# Side-chain variation in a minibinder against an acyl-CoA thioester hydrolase

The target was an acyl-CoA thioester hydrolase, a type of enzyme that cleaves acyl-CoA into a free acid and coenzyme A.

Target sequence: MTDLMETLIENREMVQPNHANMLESAHGGNVMKWMDEVGAMSAMRFSGETCVTARVNQMNFERPISVGDTAYITAYVYDAGESSVRVRLVTEREDLRTREREKTTESYFVYVAIDENNDPTSVPELTVSTDEGDRLRKKALDGERD

Starting binder, 65 residues in three helices: SSPMDMLLENAAKNFDSNSEENQIEMLGYLIDKLQDAIENSPSPKKVAKYKKKKAEDEAMLAALQ

The site on the target comprised a strand from Val52 to Asn57, the following loop through Ile65, and a helix bearing Met32 and Asp36, with the glycine-rich loop before it. All structures and outcomes were computed predictions, with no affinity measurements behind them.

Each mutant was made from, and compared with, the best design up to that point, called the working design. Residues belong to the binder unless assigned to the target.

## Leucine 7 to proline

Leu7, in the first helix, lay against target Ala54 and Arg55 and shared a backbone hydrogen bond with the former. The mutation was predicted to be severely damaging. No reliable binding mode emerged, probably because proline lacks an amide hydrogen and distorts helices.

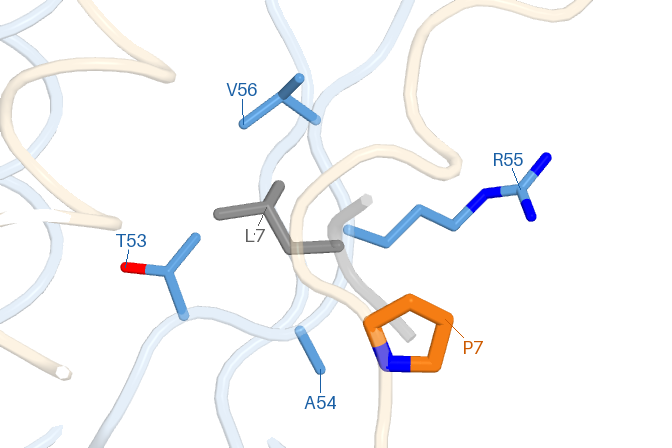
Leucine 7 to proline, overlaid on the earlier pose near target Ala54 and Arg55, with the old side chain gray, the new orange and target residues blue. Only one of the repeated predictions is pictured each time, with dashes for its possible hydrogen bonds; the text follows the consensus of the predictions, so the two can differ.

## Asparagine 14 to glutamine

Further along that helix, Asn14 only grazed target Val56. Glutamine was predicted to be advantageous and entered the working design. It hydrogen-bonded to that valine's backbone, suggesting that the extra methylene brought the amide within reach.

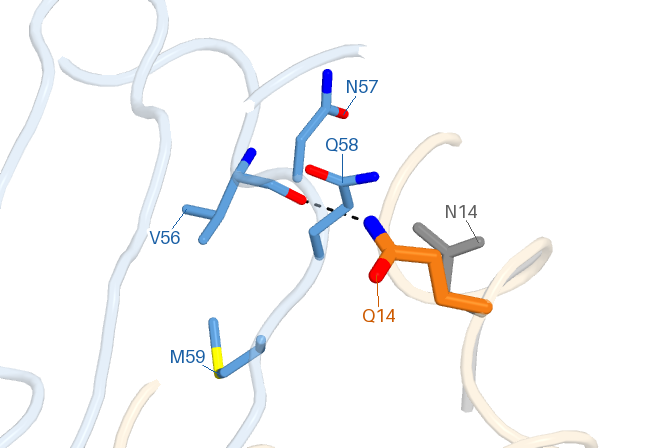
Asparagine 14 to glutamine, beside target Val56 through Met59.

## Asparagine 18 to methionine and asparagine 22 to leucine

Loop residue Asn18 brushed target Met59, while Asn22, in the second helix, hydrogen-bonded to the backbone of target Phe61. Predicted to be advantageous, the pair was carried forward. Leu22 rested on target Met59 and Phe61, whereas Met18 found no lasting partner. Leu7 and Met26 gained contact with target Val56, and Leu7 left target Thr53. Added hydrophobic burial may have helped, although neither mutation was isolated.

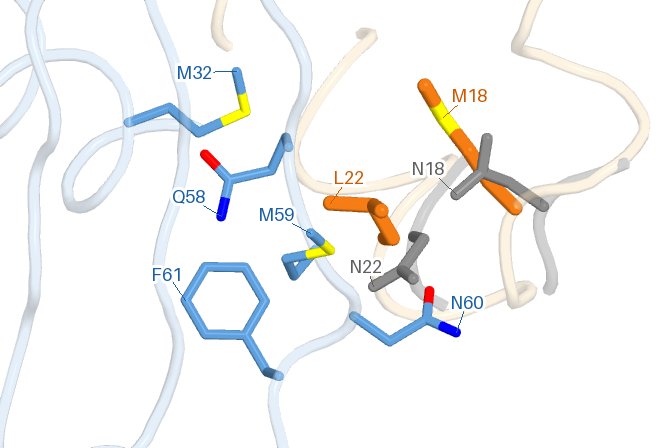
Asparagine 18 to methionine and asparagine 22 to leucine, near target Met59 and Phe61.

## Asparagine 10 to aspartate and glutamine 65 to leucine

Asn10, in the first helix, touched target Arg55 and hydrogen-bonded to the backbone of target Val56; terminal Gln65 had no stable contact. This mutant was predicted to be damaging. Asp10 formed a salt bridge with the arginine but lost the backbone bond, and Leu65 remained unengaged. The charge pair may have been poor compensation for an amide that could donate a hydrogen bond.

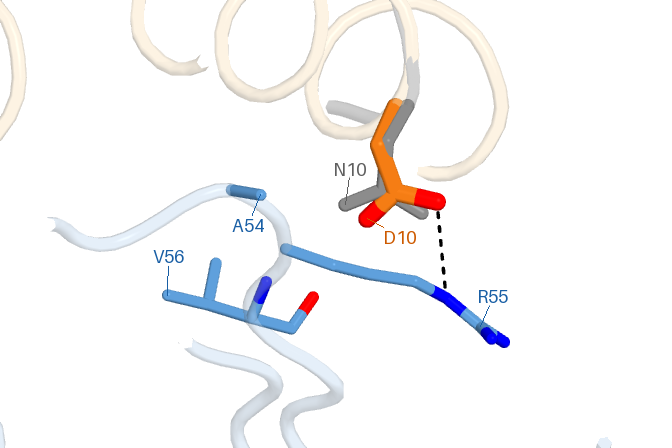
Asparagine 10 to aspartate, beside target Arg55 and Val56.

## Asparagine 10 to methionine and lysine 33 to tyrosine

Asn10 held the target strand, and Lys33, in the second helix, formed a salt bridge with target Asp36. Replacing both was predicted to be highly damaging. The binder could not be placed with confidence, perhaps because neither replacement could reproduce the original polar interaction.

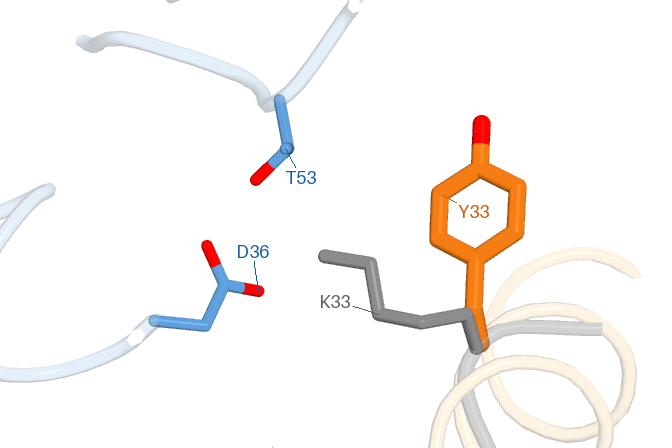
Lysine 33 to tyrosine, overlaid on the earlier pose near target Asp36 and Thr53.

## Asparagine 10 to glutamate and glutamate 21 to tyrosine

Asn10 bonded to the backbone of target Val56, while Glu21, in the second helix, scarcely reached target Phe61. The combination was predicted to be severely damaging. Tyr21 met target Pro64, and Glu10 stayed against target Arg55 without the backbone bond. Every replacement at position 10 had removed the amide, a plausible common cause, although each came with a second mutation.

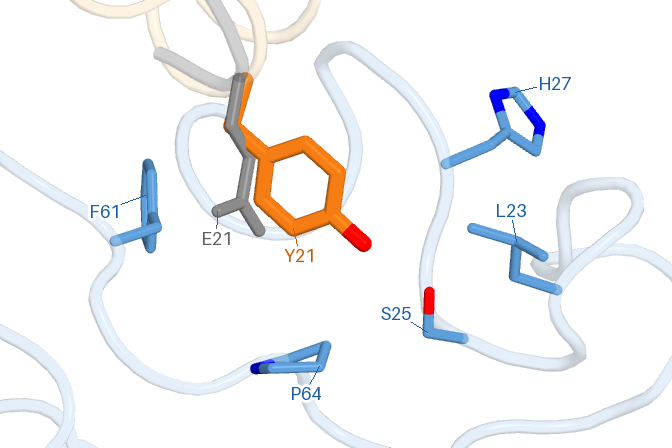
Glutamate 21 to tyrosine, near target Phe61 and Pro64.

## Glutamate 25 to phenylalanine

From the second helix, Glu25 hydrogen-bonded to the backbone of target Gly29, Val31 and Met32 and touched target Phe61. Phenylalanine was predicted to be damaging. Its ring contacted target Gly28 and Phe61, but the hydrogen bonds disappeared. The carboxylate had probably capped the exposed amides at the start of the target helix, which a nonpolar ring cannot do.

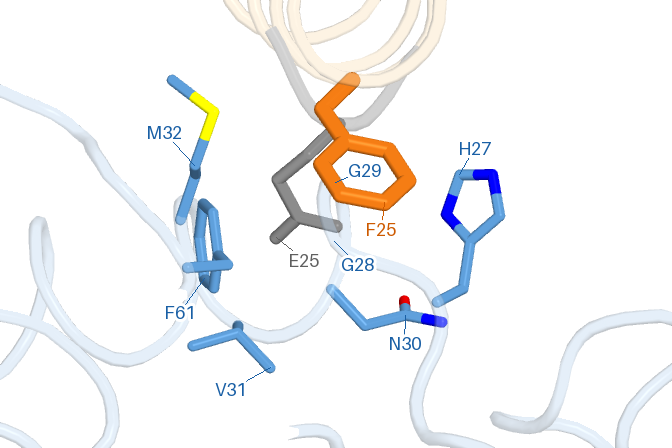
Glutamate 25 to phenylalanine, beside target His27 through Met32 and Phe61.

## Leucine 22 to serine

Leu22 sat against target Met59 and Phe61. Serine was predicted to be tolerated, with essentially no change, and the working design kept leucine. Ser22 hydrogen-bonded to the backbone of the same residues, so polar bonding apparently offset the lost packing.

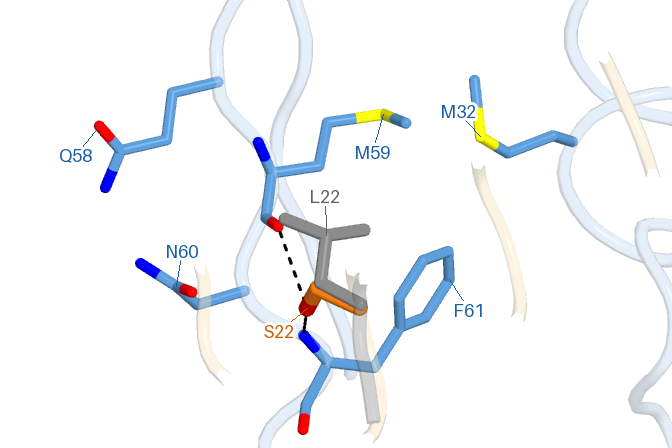
Leucine 22 to serine, near target Met59, Asn60 and Phe61.

## Glutamate 25 to isoleucine and methionine 26 to tyrosine

Glu25 engaged the start of the target helix, and neighboring Met26 covered target Met32 and Val56. Together, the mutations were predicted to be strongly damaging. Tyr26 kept those contacts and bonded to the backbone of target Val56, a residue Leu7 no longer touched. Ile25 met target Gly28 and Phe61 without hydrogen bonds. Loss of the cap was again a likely cause, possibly compounded by the bulk of tyrosine.

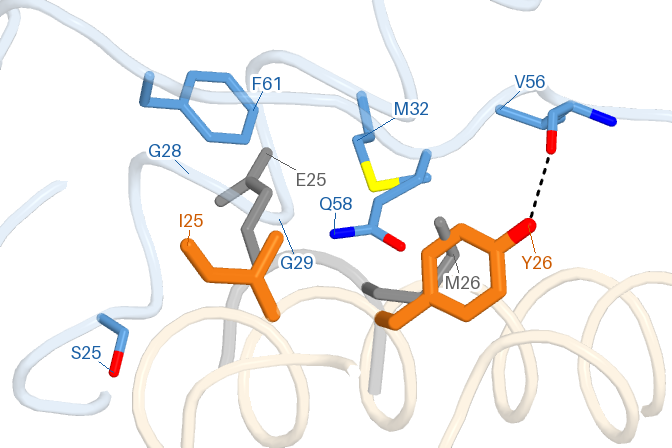
Glutamate 25 to isoleucine and methionine 26 to tyrosine, near target Gly28, Met32, Val56 and Phe61.

## Methionine 6 to tyrosine and lysine 33 to alanine

Met6, in the first helix, touched target Ala54, and Lys33 paired with target Asp36. This mutant was predicted to be tolerated but no better, and was not adopted. The binder took a different pose: Tyr6 lay against target Met32, Lys33, Asp36 and Val56, hydrogen-bonding to the aspartate, while Ala33 met target Arg55. The result therefore said little about either mutation in the original arrangement.

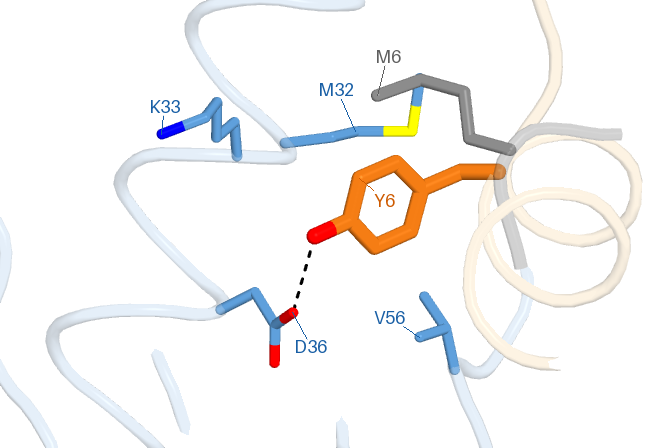
Methionine 6 to tyrosine, with the old binder overlaid on the new pose, near target Met32, Lys33, Asp36 and Val56.

## Proline 3 to tryptophan

At the start of the first helix, Pro3 nestled against target Val52 and Ala54. Tryptophan was predicted to be very damaging. No dependable pose remained, and the large indole may not have fitted where the compact proline ring had.

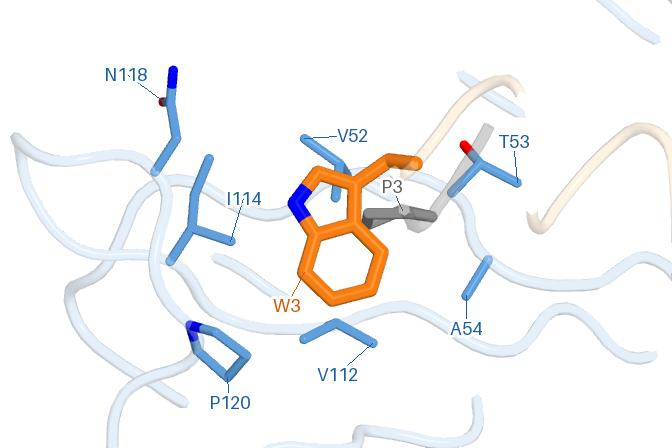
Proline 3 to tryptophan, near target Val52, Ala54 and Val112.

## Proline 3 to tyrosine and glutamate 25 to tyrosine

Pro3 contacted the target strand, and Glu25 the start of the target helix. The double mutant was predicted to be severely damaging. Its placement was uncertain, consistent with the earlier cost of an aromatic residue at either position.

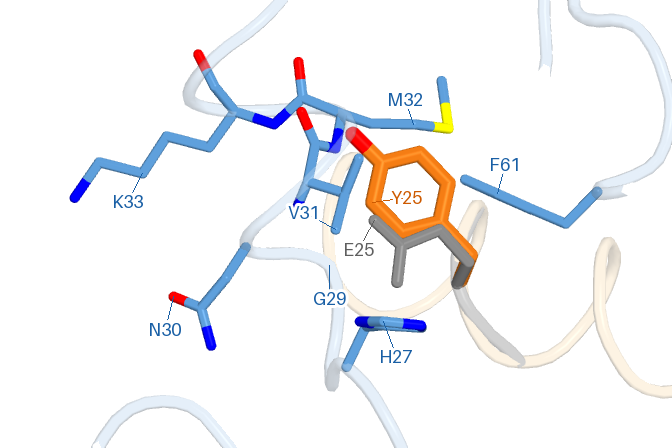
Glutamate 25 to tyrosine, overlaid on the earlier pose near target Gly29, Val31 and Met32.

## Methionine 6 to asparagine and glutamine 14 to valine

Met6 rested on target Ala54, and Gln14 bonded to the backbone of target Val56. These mutations were predicted to be highly damaging and gave no convincing complex. Asparagine offers less nonpolar surface and valine's side chain cannot hydrogen-bond, so either could have been responsible.

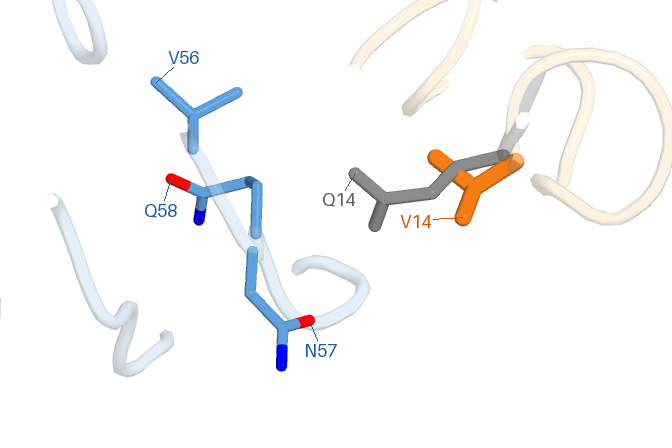
Glutamine 14 to valine, overlaid on the earlier pose near target Val56 through Gln58.

## Glutamine 14 to asparagine and tyrosine 29 to phenylalanine

Gln14 reached the target backbone, while Tyr29, in the second helix, lay across target Met32, Lys33, Asp36 and Val56 and hydrogen-bonded to the aspartate. Though conservative, the pair was predicted to be strongly damaging. Asn14 disengaged, Phe29 retained much of the packing without the hydrogen bond, and Glu25 lost its bond to target Met32. Both the shorter amide and the missing hydroxyl may have contributed.

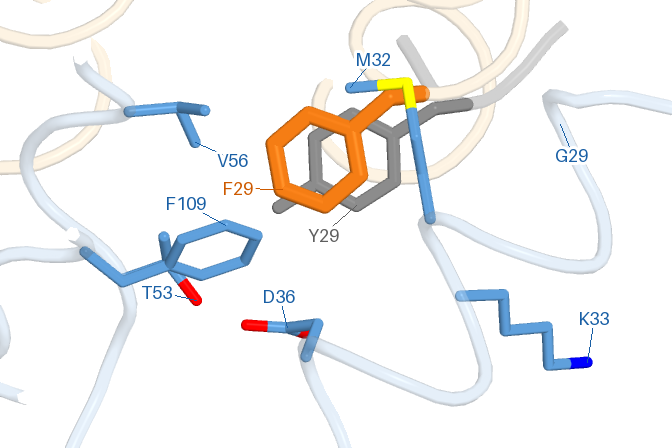
Tyrosine 29 to phenylalanine, near target Met32, Asp36, Thr53 and Val56.

## Glutamate 21 to tyrosine and leucine 22 to serine

Glu21 skimmed target Phe61, and Leu22 contacted target Met59 and Phe61. This mutant was predicted to be advantageous and became the working design. Tyr21 settled against target Phe61 and Pro64 and hydrogen-bonded to the backbone of target Ile65. Ser22 bonded to target Asn60 and the backbone of target Phe61. Target Met59 also gained a backbone bond from Gln14 and packing from Met18.

Because serine alone had been neutral, tyrosine probably supplied the gain, at least beside Ser22. Its earlier poor showing may thus have reflected the accompanying Glu10.

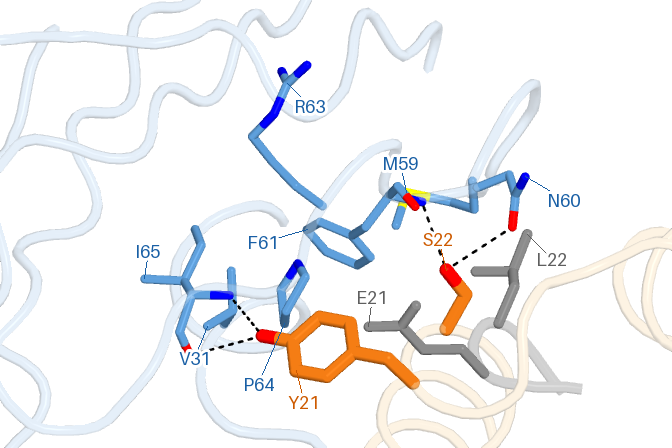
Glutamate 21 to tyrosine and leucine 22 to serine, near target Asn60, Phe61, Pro64 and Ile65.

## Methionine 18 to tyrosine and isoleucine 24 to tyrosine

Met18 now leaned on target Met59, while Ile24, in the second helix, made only glancing contact with target Gly28 and Gly29. Two tyrosines were predicted to be severely damaging. No trustworthy pose was obtained, possibly because one or both rings crowded the target loops.

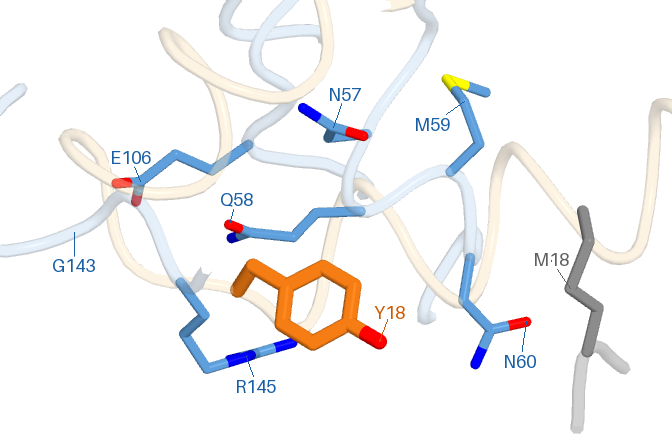
Methionine 18 to tyrosine, overlaid on the earlier pose near target Asn57 through Asn60.

## Glutamine 14 to tyrosine and tyrosine 21 to serine

Gln14 bonded to the backbone of target Val56 and Met59, and Tyr21 engaged target Phe61, Pro64 and Ile65. Changing both was predicted to be very damaging. The binding mode became uncertain, plausibly through loss of the amide's hydrogen bonds, the ring's packing, or both.

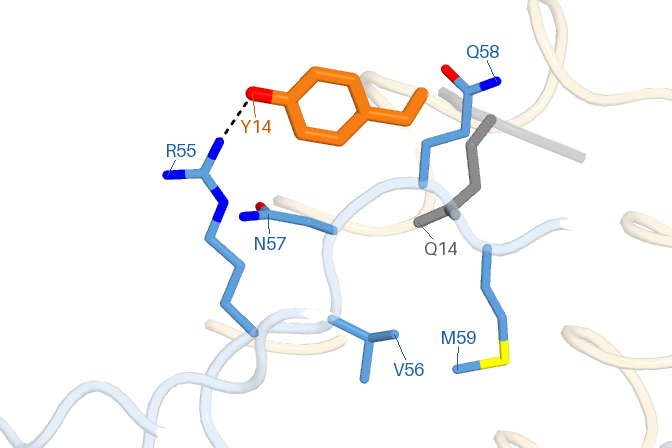
Glutamine 14 to tyrosine, near target Arg55 through Met59.

## Isoleucine 24 to valine and leucine 61 to lysine

Ile24 lightly touched target Gly28 and Gly29, and Leu61, in the third helix, contacted target Ala26. The mutant was predicted to be highly damaging and had no well-defined pose. A charge at a nonpolar contact, or looser packing within the binder, might have been the cause.

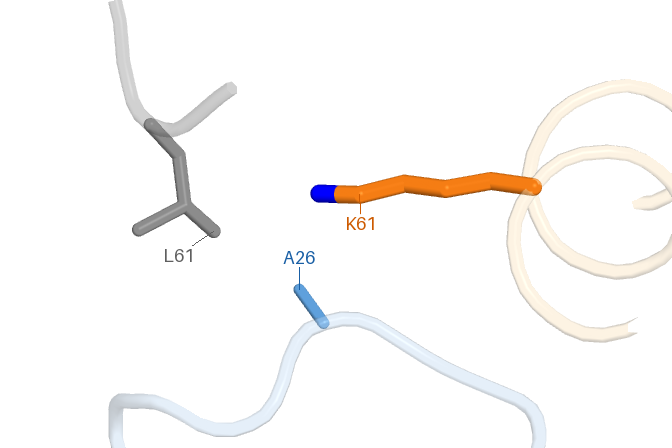
Leucine 61 to lysine, overlaid on the earlier pose near target Ala26.

## Alanine 55 to lysine

Ala55, also in the third helix, had no persistent target contact. Lysine was predicted to be severely damaging, leaving no reliable complex. The interface contacts did not explain this result.

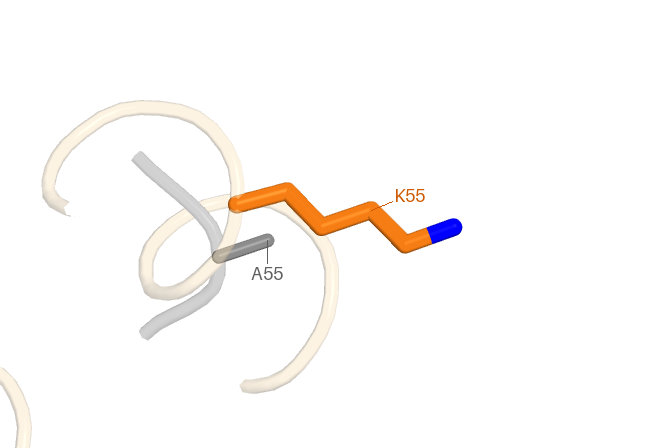
Alanine 55 to lysine, with no target residue close enough to be shown.

## The resulting design and the target's preferences

The best design carried asparagine 14 to glutamine, asparagine 18 to methionine, glutamate 21 to tyrosine and asparagine 22 to serine. Together these were predicted to be strongly advantageous over the start, with a confidently modelled interface.

Final sequence: SSPMDMLLENAAKQFDSMSEYSQIEMLGYLIDKLQDAIENSPSPKKVAKYKKKKAEDEAMLAALQ

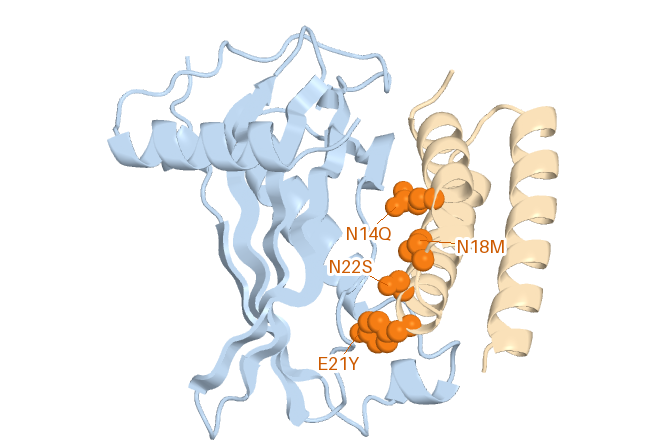
The final complex, with the target pale blue, the binder pale orange and side chains differing from the start as orange spheres.

The predictions favored hydrogen bonds to the target's exposed backbone, flanked by nonpolar packing. Along the target strand, this meant compact Pro3, hydrophobic Leu7 and the amides of Asn10 and Gln14. At the following loop, they favored Tyr21 beside Ser22, with Met18 against target Met59, although position 22 had also accepted leucine. At the target helix, they favored a capping carboxylate at position 25, with Met26 packed alongside and Tyr29 and Lys33 engaging target Asp36.

The clearest things to avoid were proline at position 7, tryptophan at 3, a nonpolar residue at 25 and, for unexplained reasons, lysine at 55. Paired mutations argued more tentatively against removing the amide at 10 or 14 or the hydroxyl at 29, adding aromatic bulk at 18, 24 or 26, and placing a positive charge at 61.